Designing a minibinder against FhuF

The target is the ferric iron reductase FhuF from Bacillaceae, a protein involved in iron transport.

Target sequence: MSLPFVQKQSEQIEATNLILPETCEAYIHKLGKAIDSPSLLVSASQFSKWYARAFACRALKLQTTDGKCIDVSLEKTIIHIDSAGDKWKQEIELLSRKPITASWDETIYKVFCDHLTPIWRTLNEITKIPMPTLWENTAVRVFSLYEKAFAKNADMKFRDQLNKDLHYLVYEASGELFGETSNPLYPFYTGDAGTRRRKTCCFYYKTGEGNYCTACPKVCEKS

Starting minibinder: MKDKRVIISLEEDADDDDLYLFSVVIVDKNGNSREYFFFAFKDDIEDAIKSILERYKGYKFEIKL

Folding the sequences together gives this model.
């Protein structure tokens, strides 16, 4: 035990620790115990689902509504784990909330290239989870934000904005903004929201609280 | 300790894992703020909110569900 990055009272780490293989592995191992995960790979999958949801949802939502971005740098992001209660809890804290005017490209670069993508690569390195699984876990959260969460209360003007922004994210934003050679969301944008099926397994069903997700490729609903 | 605020908002209904996503914005007396997110199963939401109310006693609360 050479890296005491977790404090006893509030088991927390800076997100910068998630791009260092040894500290990332220690964190994912602890997370896996809290959710009864059978492996680091399964744990990494669950982490990426939750992390992409909270992180991308805040930043992308702000860009869509206000044309602004907050400081989502790794050193301004704190991850808390509360494993002492009856249920596993994870908190993600942003130390700065001051928004500044930003282009879509600036926001995508800050959220993905400078933040999520380095973490995904570290998870891939330490757990061998395929990058496509991590990107699909991410893509599902982005699509859900624009197709479900926003749409519930959207008027016609806002629905047009949502469609425009999702189209930009999926079809027009270059892979370089994601820190990839090609746009990593595009391959997963198939069919309509109600009929879209995942190409990769998220492994939720392998955890102690888990079940098959509604879009799971392992579940056949055909007659 | 005037106008210190906590704003608790439901950001998304339950996902495929049955987890709800909440945001919590903490505003200090100088107007500086920070934000964190937490996930909760439906049955844990009430207890999670009560925990936040206790943690930030003395703050003015706004709860957006």
């Amino acid at each position: 035990m050479s890296l005491p990055f977790v404090q006893k009272q509030s088991e927390q780490i800076e997100a910068t620790n998630l791009i260092l293989p040894e500290t990332c592995e220690a964190y994912i191992h602890k997370l896996g115990k809290a959710i009864d995960s059978p492996s680091l790979l399964v744990s990494a999958s669950q982490f990426s689902k939750w992390y992409a949801r909270a992180f991308a949802c805040r930043a992308l939502k702000l860009q869509t509504t206000d044309g602004k971005c907050i400081d989502v740098s790794l050193e301004k992001t704190i991850i808390h784990i509360d494993s002492a209660g009856d249920k596993w809890k994870q908190e993600i804290e942003l130390l700065s909330r001051k928004p500044i005017t930003a282009s879509w490209d600036e926001t995508i670069y800050k959220v993905f290239c400078d933040h999520l993508t380095p973490i995904w690569r570290t998870l891939n390195e330490i757990t061998k989870i395929p990058m496509p699984t991590l990107w699909e876990n991410t893509a599902v959260r982005v699509f859900s934000l624009y197709e479900k969460a926003f749409a519930k209360n959207a008027d016609m003007k806002f629905r047009d904005q949502l469609n425009k922004d999702l189209h930009y994210l999926v079809y027009e934003a270059s892979g370089e903004l994601f820190g990839e050679t090609s746009n990593p969301l595009y391959p997963f944008y198939t069919g309509d929201a109600g009929t879209r099926r995942r190409k990769t397994c998220c492994f939720y069903y392998k955890t102690g609280e888990g079940n098959y997700c509604t879009a799971c490729p392992k579940v056949c609903e055909k007659s | 300790m005037k106008d210190k605020r906590v704003i608790i908002s439901l950001e998304e209904d339950a996902d495929d894992d049955d987890l709800y996503l909440f945001s919590v914005v903490i505003v200090d007396k100088n107007g500086n703020s920070r934000e964190y997110f937490f996930f909760a199963f439906k049955d844990d939401i009430e207890d999670a909110i009560k925990s936040i109310l206790e943690r930030y006693k003395g703050y003015k609360f706004e709860i957006k569900l």

The starting binder lays its third strand along a target strand, pairing Glu35 and Phe37 backbone to backbone with target Leu94 and Ile92. Its acidic first strand and following loop face target Arg53, Lys61, Arg141 and Lys152. All structures and binding outcomes here come from a computer model, and none is measured experimentally. Each round mutates the parent sequence, meaning the best design so far.

Round 1. What happens with tyrosine in place of first-strand Glu12, glutamate in place of loop Asp15 and lysine in place of neighboring Asp16? Result: a large predicted loss. In the parent, Glu12 and Asp15 form salt bridges with target Arg53, and Asp16 hydrogen-bonds to target Thr214. The variant has no reliable placement, perhaps because less negative charge suits this basic surface poorly.

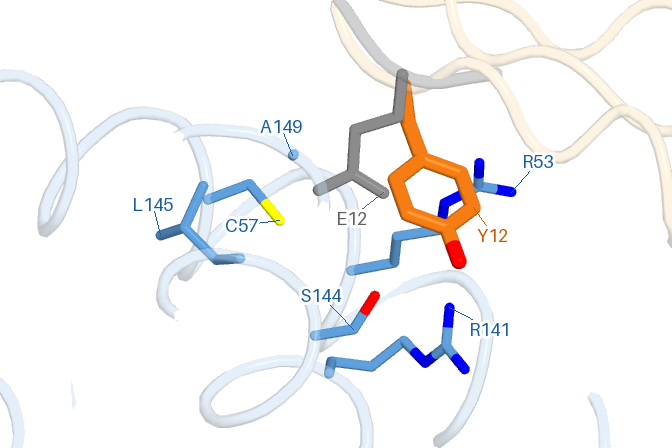
Tyrosine (orange) in place of Glu12 (gray), overlaid on the parent's pose, with target Arg53 and Ala149 in blue. Only one of the repeated predictions is pictured each time, with dashes for its possible hydrogen bonds; the text follows the consensus of the predictions, so the two can differ.

Round 2. How about glutamine in place of Asp15, proline in place of second-strand Leu21 and arginine in place of Glu35? Result: the variant is expected to be a much weaker binder. It docks uncertainly. Arginine may be repelled by target Arg58 and Arg97, Glu35's salt-bridge partners. Glutamine removes another charge, and proline could distort the strand where Leu21 touches target Arg53.

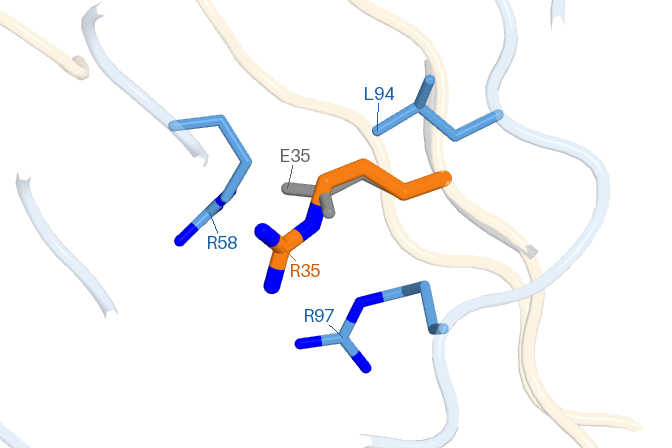
Arginine in place of Glu35, overlaid on the parent's pose, with target Arg58 and Arg97.

Round 3. What of tyrosine in place of Leu19 and glutamate in place of Val25, both second-strand, with histidine in place of third-strand Arg34? Result: the set is predicted to be severely damaging. The original residues meet target Trp50, Arg97 and Glu93, respectively. Losing Arg34's salt bridge may matter, but no trustworthy pose emerges to check.

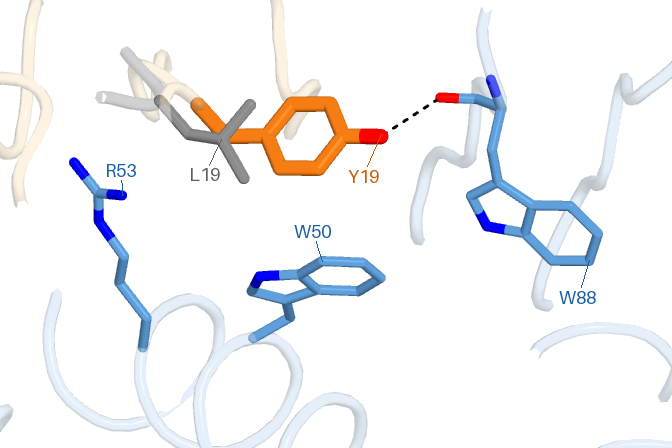
Tyrosine in place of Leu19, with target Trp50 and Arg53.

Round 4. Consider alanine in place of loop Asp17 and, in the third strand, tryptophan in place of Tyr36 and methionine in place of Phe38: what follows? Result: the modelled interface deteriorates sharply. Alanine cannot keep Asp17's salt bridge to target Lys49, and tryptophan may crowd target Glu91 and Glu93, where Tyr36 rests. Phe38 only grazes the target. The variant's position is unresolved.

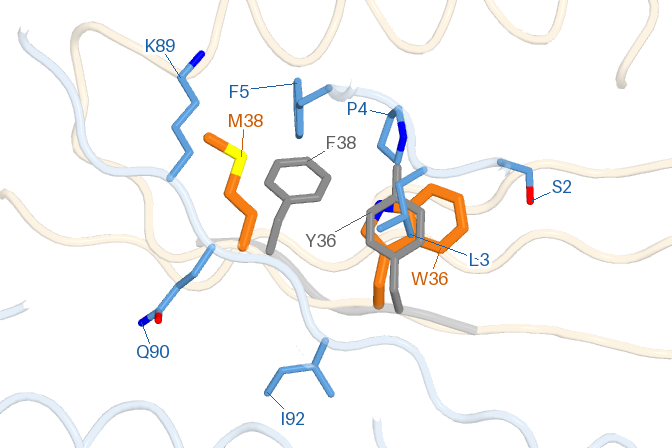
Tryptophan in place of Tyr36 and methionine in place of Phe38, with target Pro4, Phe5 and Gln90.

Round 5. What do isoleucine in place of Val25 and leucine in place of Phe37 do? Result: a predicted gain, making this the parent sequence. Ile25 still rests against target Arg97. Leu37 gives up target Leu94 but keeps Ala54, Arg58 and Ile92, while binder Arg34 and Glu35 add packing on target Leu95 and Leu94. The paired strands may sit more snugly.

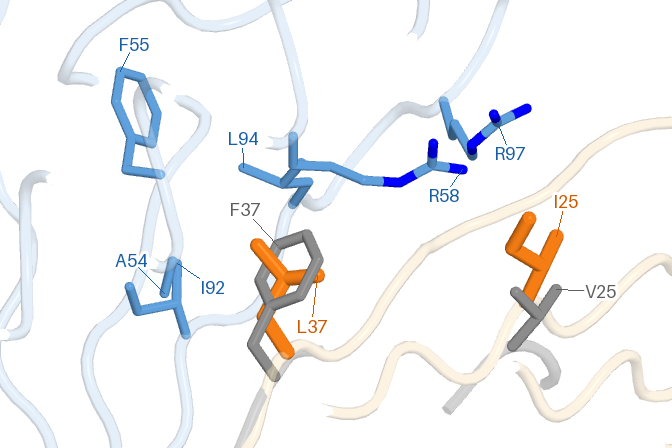
Leucine in place of Phe37 and isoleucine in place of Val25, with target Arg58, Ile92 and Arg97.

Round 6. How does lysine in place of Leu37 fare alongside valine in place of Asp44 and glycine in place of Ala48, both helical? Result: it is predicted to bind far worse. No dependable pose remains. Lysine would put positive charge in a partly hydrophobic site beside target Arg58, and glycine could loosen the helix where Ala48 meets target Phe5. Asp44 has no lasting contact to lose.

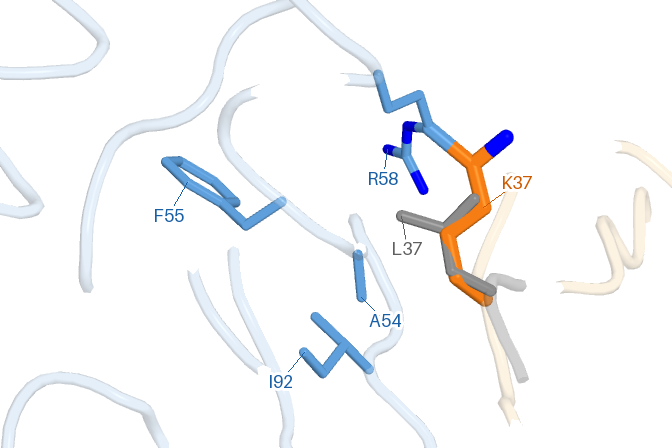
Lysine in place of Leu37, with target Ala54, Arg58 and Ile92.

Round 7. And aspartate in place of first-strand Glu11, arginine in place of Glu35 and glutamate in place of Tyr36? Result: a steep predicted loss. The model cannot settle on a pose. Glu11's link to target Lys61 would have a shorter reach, while Arg35 would face target arginines and Glu36 target glutamates, suggesting repulsion.

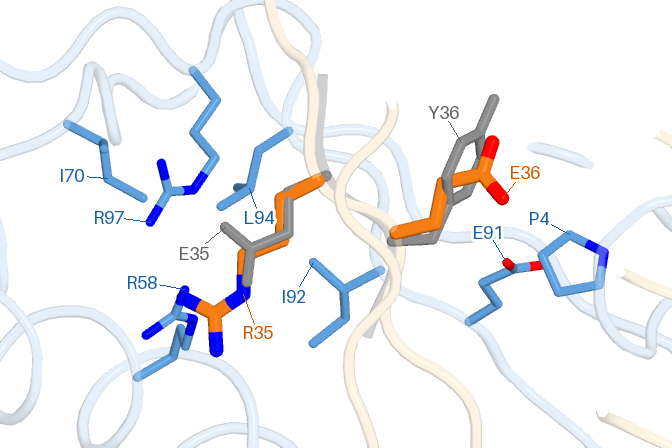
Arginine in place of Glu35 and glutamate in place of Tyr36, overlaid on the parent's pose, with target Arg58, Glu91 and Arg97.

Round 8. What comes of proline in place of Glu12, lysine in place of Tyr36 and phenylalanine in place of Leu37? Result: the combination is predicted to be advantageous and becomes the parent sequence. Lys36 forms a salt bridge with target Glu91, and Phe37 adds target Phe55 and Leu94. Pro12 drops the salt bridge to target Arg53, but binder Asp13 takes it over. Any of these could contribute.

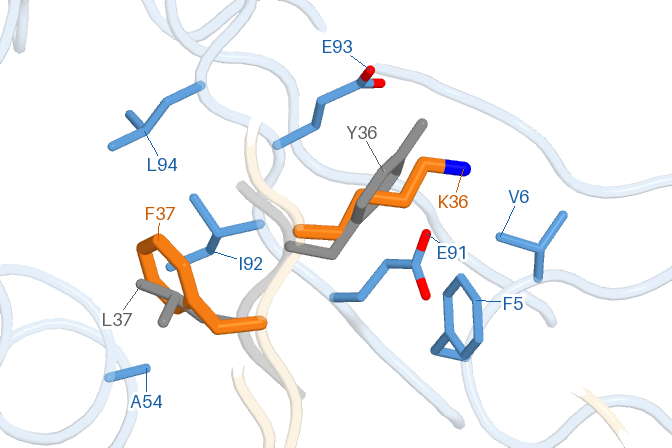
Phenylalanine in place of Leu37 and lysine in place of Tyr36, with target Glu91, Glu93 and Leu94.

Round 9. Along the third strand, what about leucine in place of Glu35, histidine in place of Phe37 and tryptophan in place of Phe38? Result: the design is expected to be a far weaker binder. Its placement is uncertain. Leucine cannot keep Glu35's salt bridges, histidine makes position 37 more polar, and tryptophan may crowd target Phe5, which Phe38 now touches.

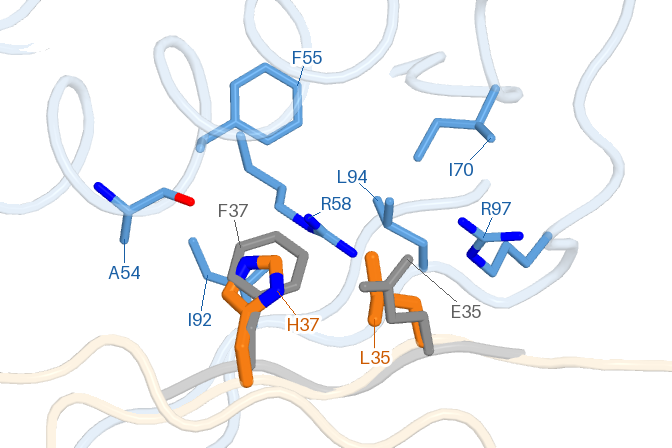
Histidine in place of Phe37 and leucine in place of Glu35, overlaid on the parent's pose, with target Arg58, Ile92 and Arg97.

Round 10. What follows from alanine in place of Lys2 near the terminus, leucine in place of Phe37 and glutamate in place of third-strand Phe41? Result: the modelled interface improves, giving a new parent sequence. Positions 2 and 41 make no persistent target contact before or after. Leu37 keeps its backbone pairing but packs only against target Arg58, while binder Arg55 reaches target Phe5. These contacts do not readily explain the gain.

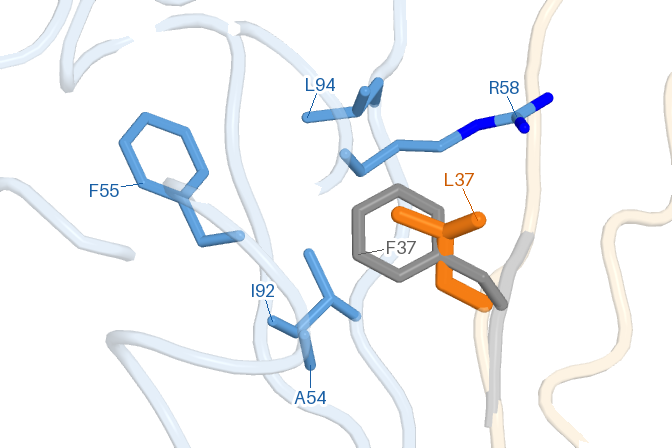
Leucine in place of Phe37, with target Arg58 and Ile92.

Round 11. How about glutamine in place of Leu37 with, in the helix, isoleucine in place of Asp47 and valine in place of Ser51? Result: the variant is predicted to bind worse. Gln37 adds a hydrogen bond to target Ala54's backbone, Ile47 reaches target Met1, and Val51 keeps target Phe5. Burying a polar amide may cost more than these contacts return.

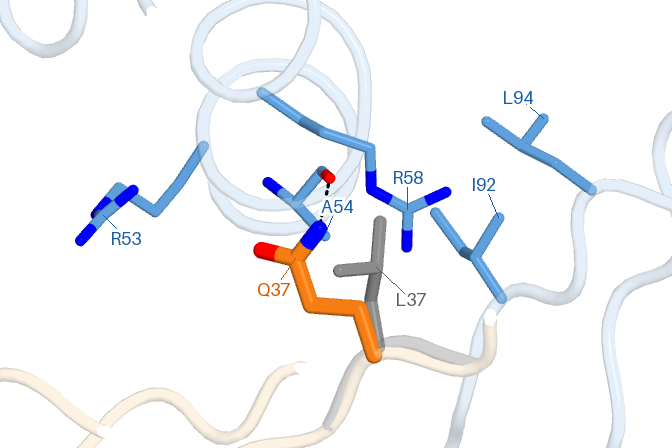
Glutamine in place of Leu37, with target Ala54 and Arg58.

Round 12. What happens with glutamine in place of Glu11, alanine in place of Pro12 and leucine in place of third-strand Phe39? Result: they are predicted to be tolerated, and the parent stays. Gln11 trades a salt bridge for hydrogen bonds to target Arg58 and Lys61, position 12 remains peripheral, and Leu39 keeps target Trp50, Arg53 and Ala54. An aromatic ring seems optional there.

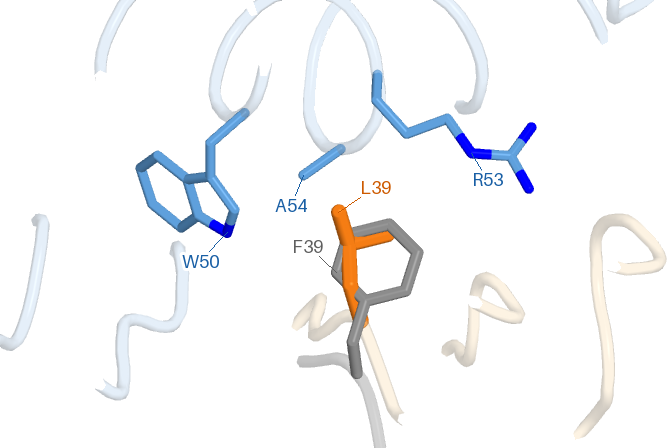
Leucine in place of Phe39, with target Trp50, Arg53 and Ala54.

Round 13. And valine in place of Lys36 with, in the helix, methionine in place of Asp47 and valine in place of Ile52? Result: predicted binding is essentially unchanged, so the parent remains. Val36 packs against target Glu91 and Glu93 without a salt bridge, suggesting that bridge is dispensable. Met47 makes no stable contact, and Val52 eases away from target Phe5.

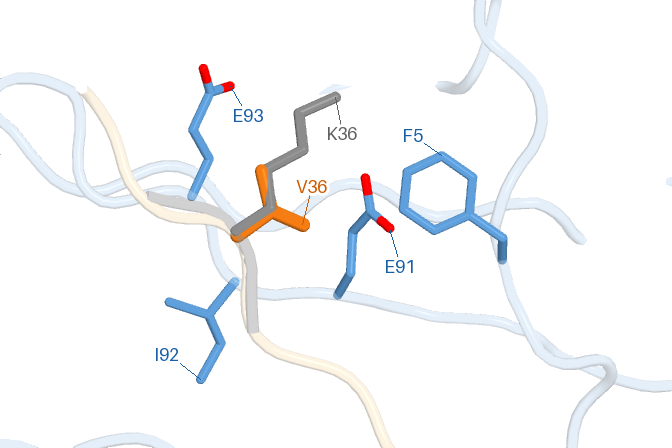
Valine in place of Lys36, with target Glu91 and Glu93.

Round 14. What do glutamine in place of Pro12, leucine in place of loop Ala14 and phenylalanine in place of helical Ala48 bring? Result: a predicted loss. Gln12 hydrogen-bonds to target Arg53, and position 48 moves from target Pro4 to Phe5. Leu14 loses alanine's fit against target Ser144 and Ala149, and binder Ser23's hydrogen bond to target Arg58 disappears. The added bulk may shift the binder.

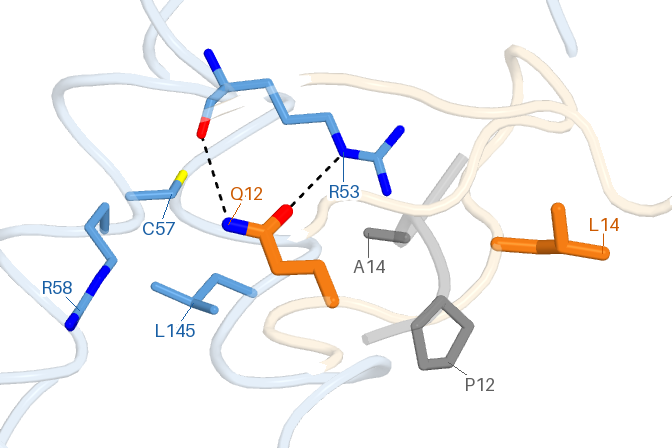
Glutamine in place of Pro12 and leucine in place of Ala14, with target Arg53 and Arg58, the parent overlaid on the new pose.

Round 15. What about aspartate in place of both Glu11 and Glu35? Result: the pair is predicted to be highly damaging. Asp11 keeps the salt bridge to target Lys61. Asp35 holds target Arg58 but loses Arg97, as do binder Ile25 and Ser33. Side-chain length therefore seems to matter, although neither mutation is tested alone.

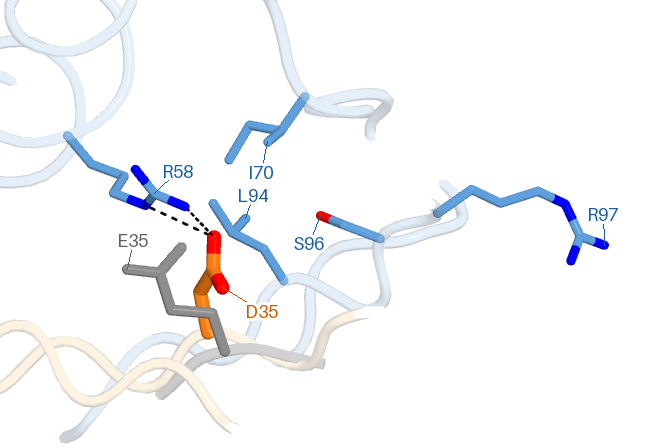
Aspartate in place of Glu35, with target Arg58 and Arg97.

The best design comes from round 10 and is predicted to bind far better than the start, with a confidently modelled interface. It carries Ala2, Pro12, Ile25, Lys36, Leu37 and Glu41.

Final sequence: MADKRVIISLEPDADDDDLYLFSVIIVDKNGNSREKLFFAEKDDIEDAIKSILERYKGYKFEIKL

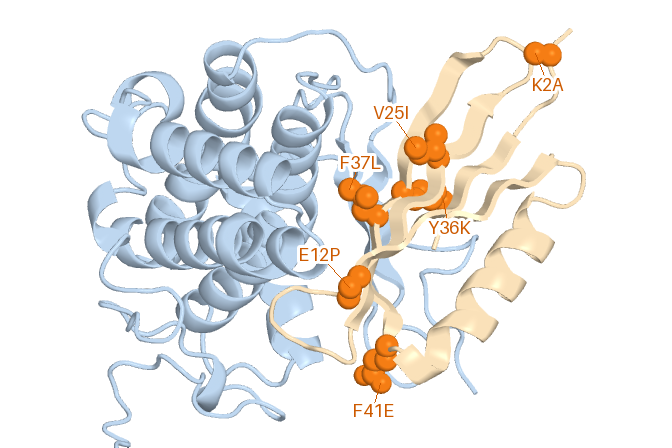
The final complex, with the target pale blue, the binder pale orange and side chains that differ from the start as orange spheres.

Although mutations always come in groups, the predictions favor a clear pattern. The binder's third strand carries the interface, pairing with target Ile92, Leu94 and Arg97. It does best with glutamate at 35, spanning target Arg58 and Arg97, and leucine or phenylalanine at 37 and 39. Lysine or valine suits position 36. Elsewhere, the favored binder has aspartates at 13 and 15 facing the basic patch, glutamate or glutamine at 11, small residues at 14 and 48, and a helix covering target Phe5. The predictions argue against shortening, neutralizing or reversing the charge of Glu35, placing polar or charged residues at 37, and facing the target's glutamates with an acid at 36.